The target was a prephenate/arogenate dehydrogenase domain-containing protein from Pentapetalae.

Target sequence: MLQMSCEEHDKIAAKSQFITHTIGRTLAEMDIKSTPIDTKAFIFHTLVQLKDTTIRDSFDLYSGLFLHNRFALQVLENLEHALHKVKETLVQRKSERSWVQKRLNADI

Starting minibinder sequence: SEEEEEELEEARRFIAWLRRLGGRHARALRRIADRLEAVLRSSSSASEIIQAYYEYKSEVYVRFFPFPGGLPVRIV

The predicted pose of the binder on its target:
């Protein structure tokens, strides 16, 4: 039995159950699936399991993690911003690689 | 007291939400709603009702959202 305040409970639930099932819903929107060829990795199987478990229940049930937790919106926004930063970093590195290659190929 | 009034209203919204849910958990969710409503009707203490609201909310999270899982919680 854990003891905590009302605020602590909702903050923890937002960063745990809510974020986890939000990832499951996001993976479902991506339509990820296991196939015989690409499913050797334990971690990828776990992500497919999370997606399948999440969508077994209704979106209405999932939405309760958001509707009844005042910290859920901020966690959702933080997740979106973090993913956007990861994307920006990757795109920037791809751009830098292309620019460097162009310089090397541009002989005098 | 204004904060207590808001939490009491949140508890009522939570009961209504539990009762709207269908699917494979509908019966269990309705039982949780009934238990929380019984506390709401029988208790004269706002703090007792608010404590029950968060403890039943924790029960819903643990039972119906198994990832990552969790332990029962006492609100203090």
């Amino acid at each position: 039995m854990l003891q905590m305040s009302c605020e602590e409970h909702d903050k923890i639930a937002a960063k745990s159950q809510f974020i986890t099932h939000t990832i499951g819903r996001t993976l479902a929107e991506m339509d990820i699936k296991s196939t015989p060829i690409d499913t050797k990795a334990f971690i990828f199987h776990t992500l497919v399991q999370l997606k399948d478990t999440t969508i077994r229940d209704s979106f209405d049930l999932y939405s309760g993690l958001f509707l009844h937790n005042r910290f859920a919106l901020q966690v959702l926004e933080n997740l979106e911003h973090a993913l956007h930063k990861v994307k920006e970093t990757l795109v920037q590195r791809k751009s830098e690689r292309s620019w460097v290659q162009k310089r090397l190929n541009a002989d005098i | 007291s204004e904060e207590e009034e808001e939490e009491l209203e949140e508890a009522r919204r939570f009961i209504a939400w539990l009762r709207r849910l269908g699917g494979r958990h509908a019966r269990a969710l309705r039982r949780i709603a009934d238990r929380l409503e019984a506390v709401l009707r029988s208790s004269s203490s706002a703090s007792e009702i608010i404590q029950a609201y968060y403890e039943y909310k924790s029960e819903v999270y643990v039972r119906f959202f198994p990832f990552p899982g969790g332990l029962p919680v006492r609100i203090v």

All structures and outcomes here were computed rather than measured, and real binding may differ.

The first step made the binder swaps Phe14→Met and Tyr54→Lys. Phe14 had rested against target His68, and Tyr54 against target Cys6 and Asp10. As a result of the pair, much predicted affinity was lost. No reliable bound arrangement emerged, so contacts could not explain the loss.

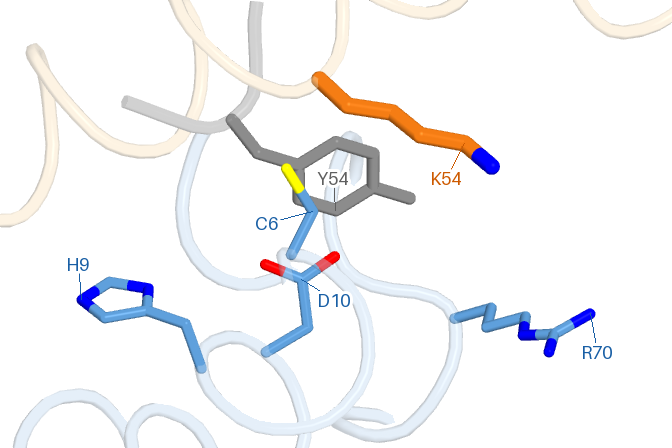
Tyr54→Lys, with the old side chain gray, the new one orange, and target Cys6, His9, Asp10 and Arg70 blue. Only one of the repeated predictions is pictured each time, with dashes for its possible hydrogen bonds; only those that persist from model to model count as bonds in the text.

Step two combined Phe14→Met and Tyr54→Lys with Phe65→Leu, replacing a loop residue that had touched target Gln17, His21, Leu61, Tyr62 and Leu65. This variant was predicted to associate far less readily than the current lead, still the starting design. Met14 kept target His68, but Lys54 retained only Cys6 and the new leucine only Gln17, suggesting that too much packing had gone.

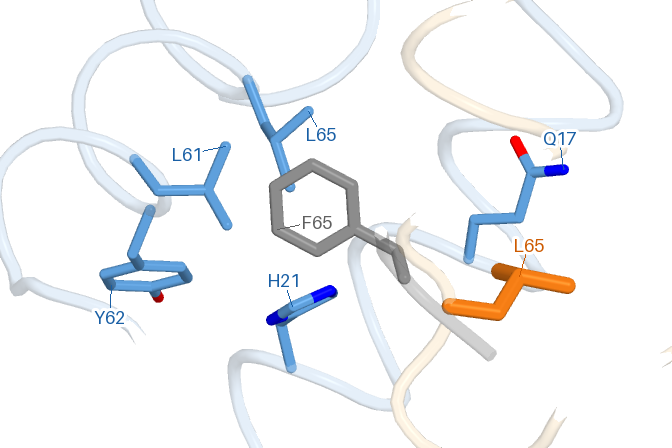
Phe65→Leu with target Gln17, His21, Leu61, Tyr62 and Leu65.

Step three tried Phe14→Arg, Leu21→Val and Tyr61→Gly. On the target, Phe14 had met His68; Leu21, Asp60 and Leu61; and Tyr61, His9, Ala13 and Leu65. The prediction flagged this variant as probably far looser. Its placement was uncertain, but glycine removed a large packing surface and may have destabilized the binder's third helix.

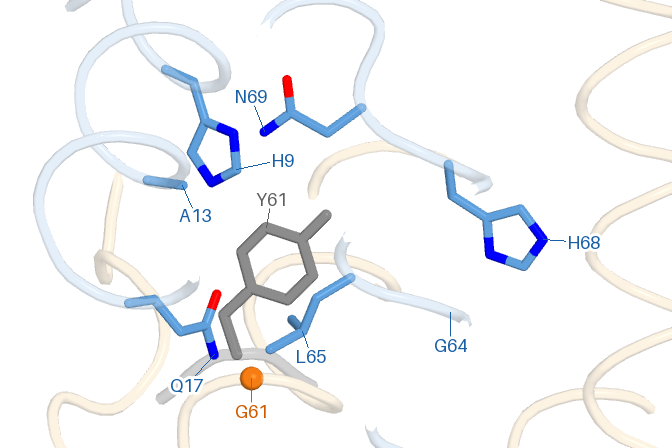
Tyr61→Gly with target His9, Ala13 and Leu65.

Next came Lys57→Arg, Phe64→Gly and Phe65→Glu. Lys57 had formed a salt bridge with target Asp10, Phe64 had grazed target Asp57 and Leu61, and Phe65 had covered the patch around that leucine. Judged against the current lead, the modelled hold was far looser. No dependable complex emerged; a charge facing target leucines was one plausible cost.

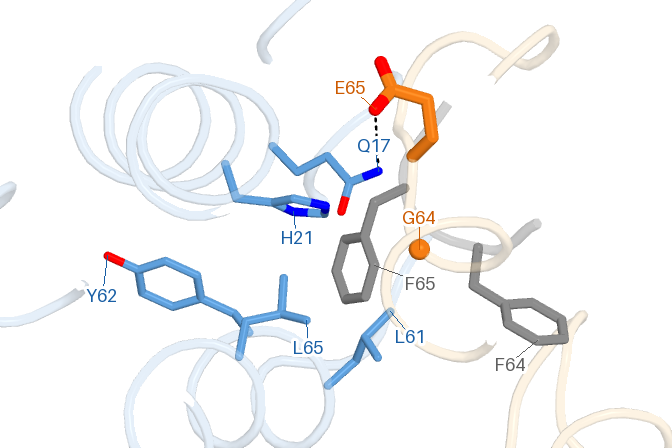
Phe65→Glu and Phe64→Gly with target His21, Leu61 and Leu65.

Step five made Phe14→Leu, Tyr54→Ser and Val76→Glu. The rings had touched target His68, Cys6 and Asp10, while Val76 had lain along target Gln3 and Met4. The takeaway was that predicted binding deteriorated sharply. Without a trustworthy bound structure, the cause remained open.

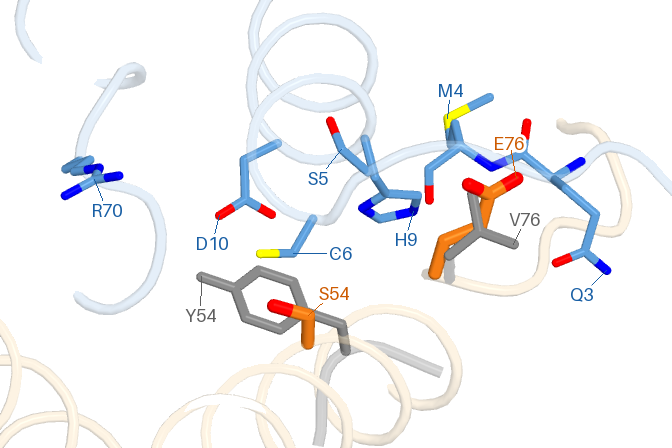
Val76→Glu and Tyr54→Ser with target Gln3, Met4, Cys6 and Asp10.

Step six introduced Tyr61→Phe, Phe65→Leu and Gly70→Ile. Both rings had leaned on target Leu65, among other residues, whereas Gly70 had no steady partner. As a result of these swaps, predicted affinity was gained, and all three entered the current lead. Phe61 packed against target Gly64 and Leu65, its backbone hydrogen-bonding to Gln17. Binder Leu65 met target His21, Asp57, Leu61 and Leu65, Ile70 reached target His9, and Pro66 gained backbone hydrogen bonds to target Gln17 and His21. Added hydrophobic contact and a better-seated loop probably helped, though no single swap could be credited.

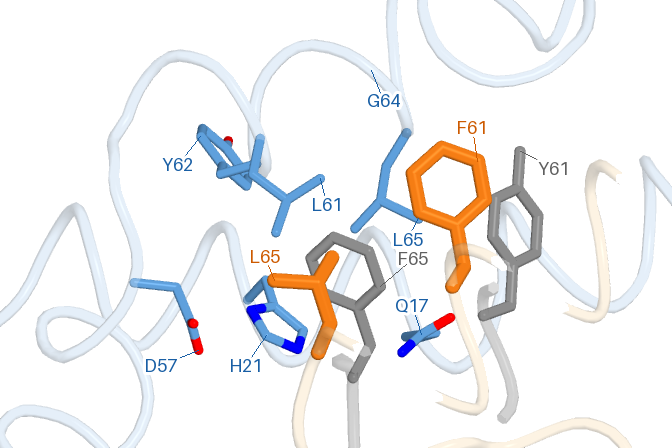
Phe65→Leu and Tyr61→Phe with target Gln17, His21, Gly64 and Leu65.

Step seven applied Trp17→Asn, Leu21→Ile and Pro66→Arg to this lead. On the target, Trp17 had covered Leu61, Gly64 and His68; Leu21, Asp60 and Leu61; and Pro66, His21 and Thr53. The variant was expected to associate far less readily. Ile21 kept its partners and Arg66 paired with target Asp57, but binder Arg24 lost that same salt bridge. Asn17 merely hydrogen-bonded to target His68, probably a poor substitute for a broad ring.

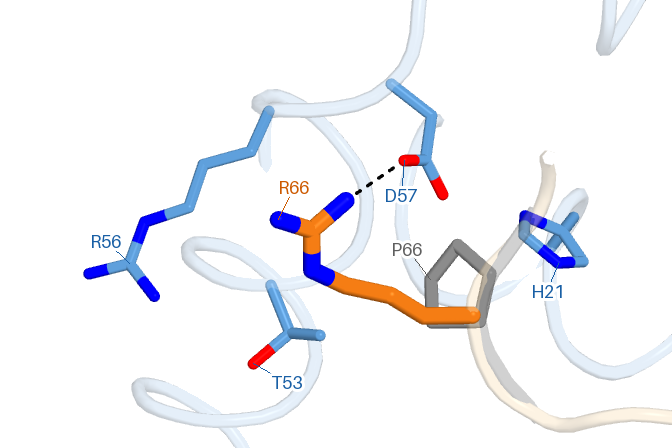
Pro66→Arg with target His21, Thr53, Arg56 and Asp57.

Phe64→Lys and Leu71→Tyr followed. Phe64 had only brushed target Asp57 and Leu61, and Leu71 had no stable contact in this lead. The pair was flagged in prediction as probably much looser. Both new residues scarcely reached the target, and Pro66 lost its hydrogen bond to target Gln17, hinting at a disturbed loop.

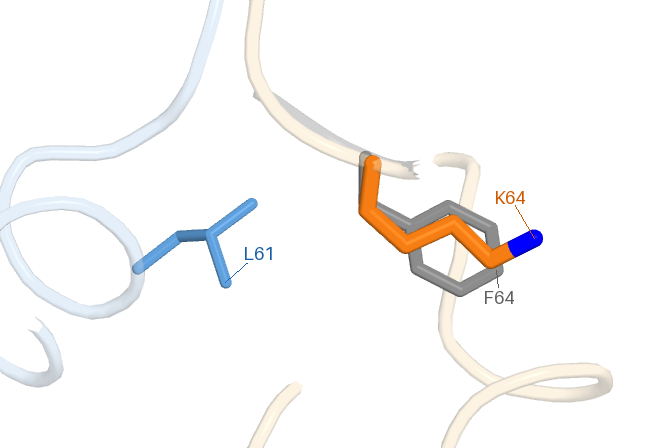
Phe64→Lys with target Leu61.

Step nine made Phe61→Ile, Leu65→Ser and Pro66→Val, in the cluster facing target Gln17, His21 and Leu65. Against the current lead, the computed hold was far looser. Ile61 packed only on target Gln17, Ser65 hardly touched anything, and Val66 met target Leu50 and Thr53, which binder Phe67 relinquished. The smaller side chains at 61 and 65 apparently could not cover the hydrophobic patch.

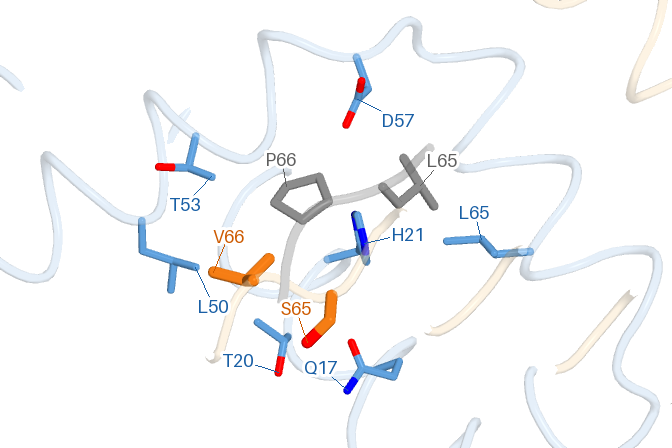
Pro66→Val and Leu65→Ser with target Gln17, His21, Leu50 and Thr53.

Step ten tried Trp17→Ser, Arg24→Asn and Val73→Ile. Trp17 had spanned target Leu61, Gly64 and His68, Arg24 had paired with target Asp57, and Val73 had touched target Leu2 and Met4. In short, predicted binding deteriorated greatly. Ser17 kept only His68, Ile73 only Met4, and the salt bridge vanished. Again, a small polar residue seemed unable to replace tryptophan.

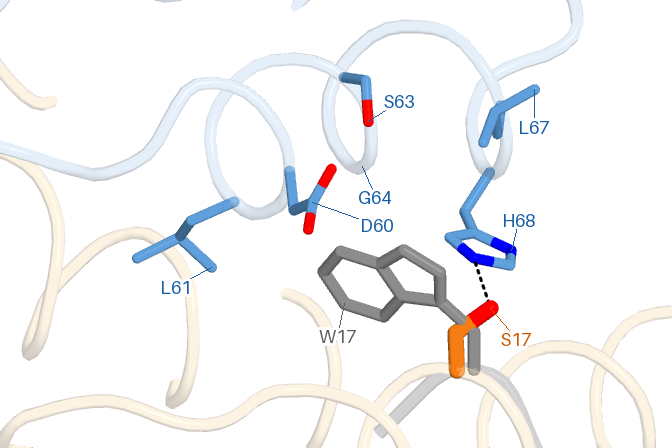
Trp17→Ser with target Leu61, Gly64 and His68.

Next were Lys57→Ala and Pro68→Ser. Lys57 had linked target Asp10 and the backbone of target His68, while Pro68 had skimmed target Gln17. With these swaps, much expected affinity was lost. Ser68 still skimmed Gln17, but Ala57 made no lasting contact, pointing to lysine's reach and charge as the likelier loss.

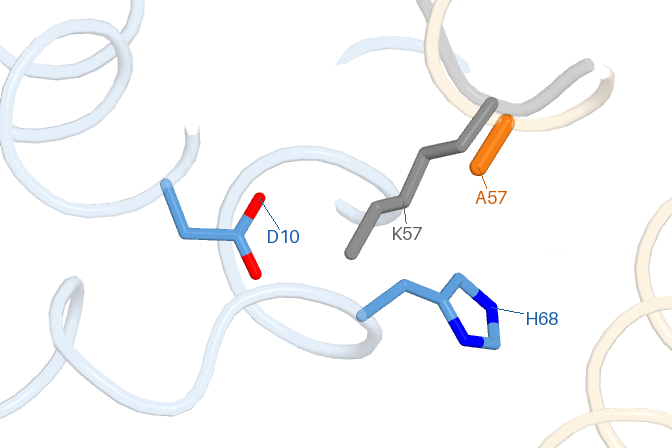
Lys57→Ala with target Asp10 and His68.

Step twelve made Phe61→Leu and Pro72→Ile. Phe61 had lain on target Gly64 and Leu65, and Pro72 had grazed target Met1 and Leu2. The variant was modelled as associating far less readily. Ile72 gained a backbone hydrogen bond to Leu2, but binder Leu61 missed Gly64, and Pro66 lost its hydrogen bonds to target Gln17 and His21. A flat ring may better fit the surface that glycine leaves open on a helix.

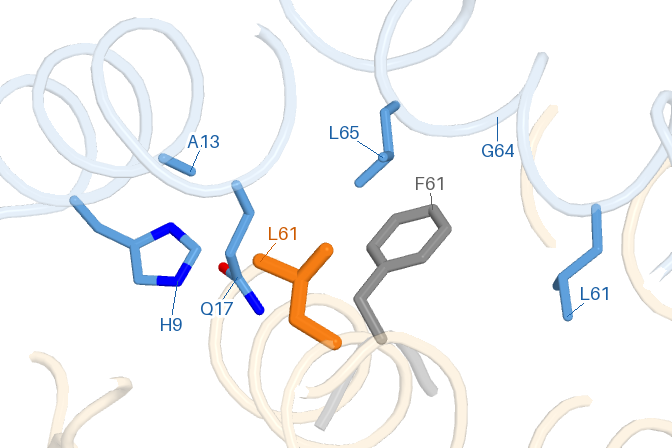
Phe61→Leu with target Gln17, Gly64 and Leu65.

Step thirteen combined Glu10→Met, Phe67→Met and Gly69→Glu. Phe67 had nestled among target Thr20, Leu50, Thr53 and Thr54; the other two had made only glancing contacts. The prediction marked the trio as probably far looser. Met67 shifted to target Ser16, Gln17 and Thr20, Glu69 found no partner, and Ile70 left target His9, suggesting that the loop had lost an anchor.

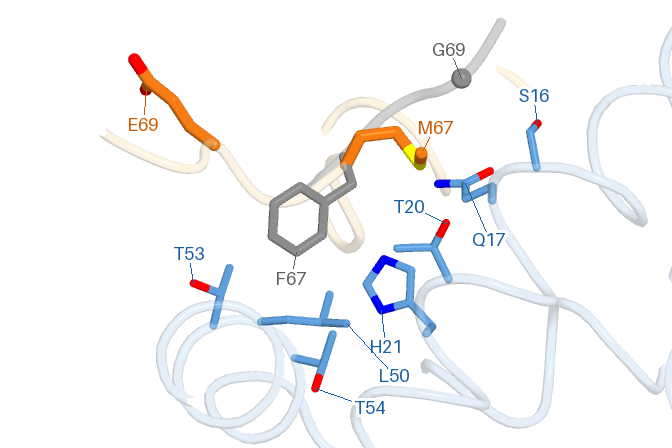
Phe67→Met and Gly69→Glu with target Ser16, Gln17, Thr20 and Leu50.

Phe67→Gln and Pro68→His then replaced that same ring and the proline bordering target Gln17. Beside the current lead, the predicted hold was much looser. His68 of the binder touched target Thr20, but Gln67 engaged nothing steadily and Pro66 lost its backbone hydrogen bonds. A polar amide probably suited the surface around target Leu50 poorly.

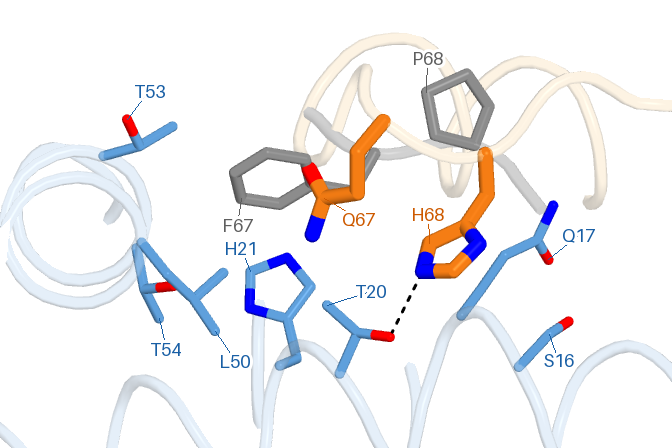
Phe67→Gln and Pro68→His with target Thr20, Leu50 and Thr53.

Step fifteen made Phe14→Met and Leu29→Tyr. Phe14 had rested on target His68, and Leu29, in the second helix, had no steady target contact. Here predicted binding improved, and both swaps joined the current lead. Met14 kept His68, and Tyr29 just grazed target Leu61. Elsewhere, Glu6 gained a salt bridge to target Arg70, Glu7 met target Cys6, and Tyr54 reached target His9. The helices may have settled differently, since the swapped residues' own contacts explained little.

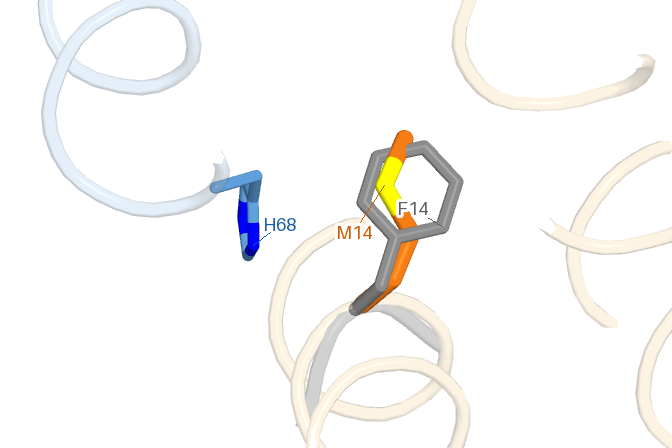
Phe14→Met with target His68.

Step sixteen tried Arg31→Glu and Tyr54→Lys. Arg31 had no regular target partner, while Tyr54 had covered target Cys6, His9 and Asp10, hydrogen-bonding to the aspartate. As a result of the swaps, computed affinity fell steeply. Lys54 touched only Cys6, and the salt bridges from Glu6 and Glu7 to target Arg70 disappeared. Despite its charge, lysine did not pair with Asp10, so the site appeared to prefer a ring.

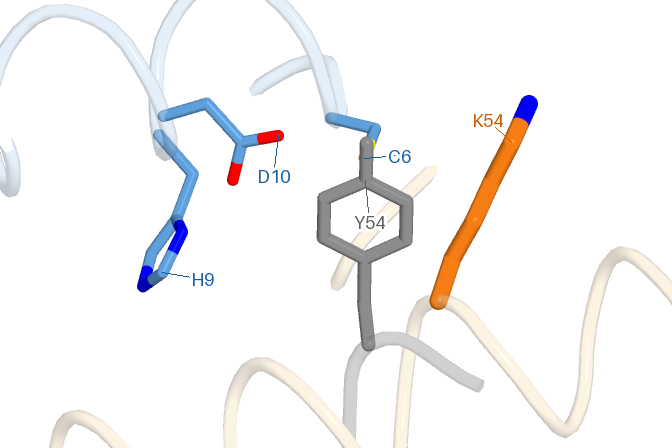
Tyr54→Lys with target Cys6, His9 and Asp10.

Ser58→Val and Leu71→Pro came next. Ser58 had hydrogen-bonded to target His9, and Leu71 had lacked a steady contact. The variant was predicted to associate much less readily. Val58 packed against His9 and Pro71 against target Leu2, but the bridges to target Arg70 broke. Losing the hydroxyl, placing a β-branched residue in a helix or stiffening the loop could each have contributed.

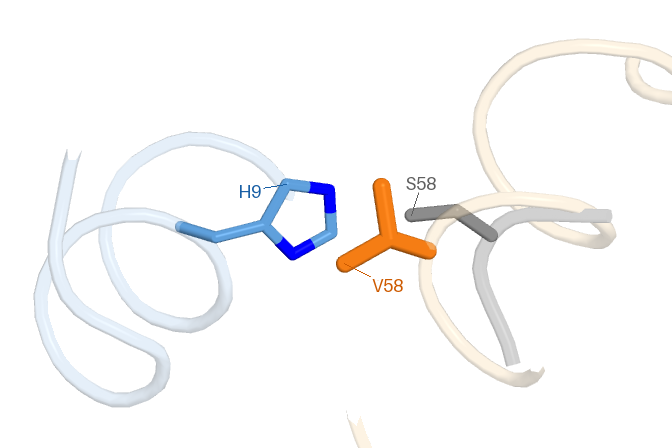
Ser58→Val with target His9.

Step eighteen combined Ser45→Asp, Ser47→Arg and Tyr54→Lys. Only the tyrosine had steadily touched the target, at Cys6, His9 and Asp10. The prediction flagged the set as probably far looser. Asp45 and Arg47 found no partners, Lys54 kept only Cys6, and the bridges to target Arg70 were again lost. The repeated pattern implicated the lysine, although it was never tried alone.

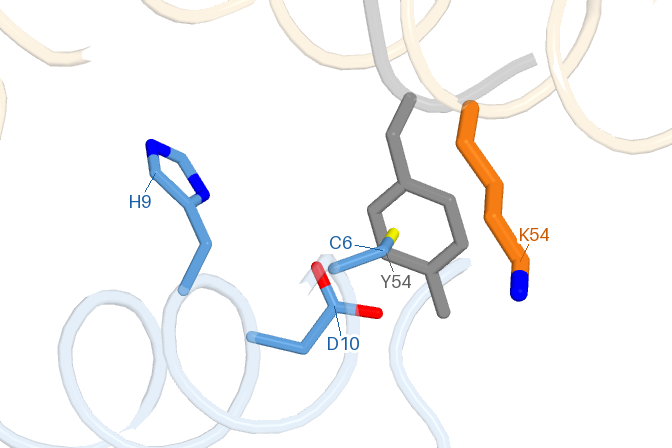
Tyr54→Lys beside target Cys6, His9 and Asp10.

The best design came from step fifteen. It carried Phe14→Met, Leu29→Tyr, Tyr61→Phe, Phe65→Leu and Gly70→Ile, and was predicted to bind far better than the start, with a confidently modelled interface.

Final sequence: SEEEEEELEEARRMIAWLRRLGGRHARAYRRIADRLEAVLRSSSSASEIIQAYYEYKSEVFVRFLPFPGILPVRIV

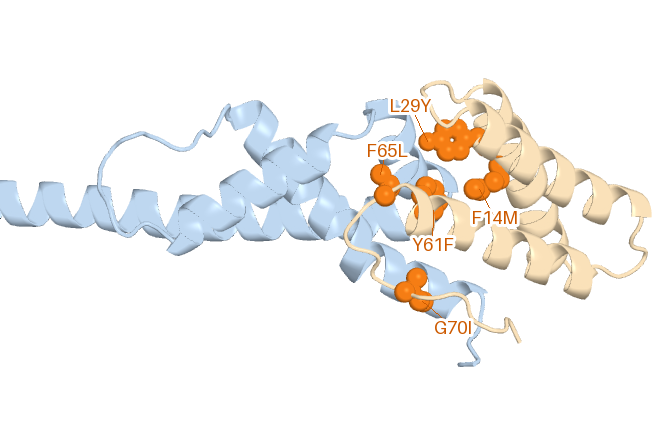
The whole final complex, with the target pale blue, the binder pale orange and side chains that differ from the start as orange spheres.

Overall, the predictions favored aromatic binder residues at the main packing sites: Trp17 over target Leu61, Gly64 and His68; Tyr54 over target Cys6, His9 and Asp10; Phe61 over target Gly64 and Leu65; and Phe67 near target Thr20 and Leu50. Nonpolar Met14, Leu21, Leu65 and Ile70 extended the binder's packing. The favored polar links joined binder Lys57 to target Asp10, Ser58 to target His9, and Glu6 and Glu7 to target Arg70. Backbone hydrogen bonds tied Pro66 to target Gln17 and His21, and Arg74 and Val76 to the target's N-terminal segment.

Because swaps always came in groups, each preference remained an inference. Within that limit, the predictions argued against small polar residues at binder position 17, lysine or serine at 54, alanine at 57, nonaromatic residues at 61 or 67, polar residues at 65, and changes that unseated the loop around Pro66.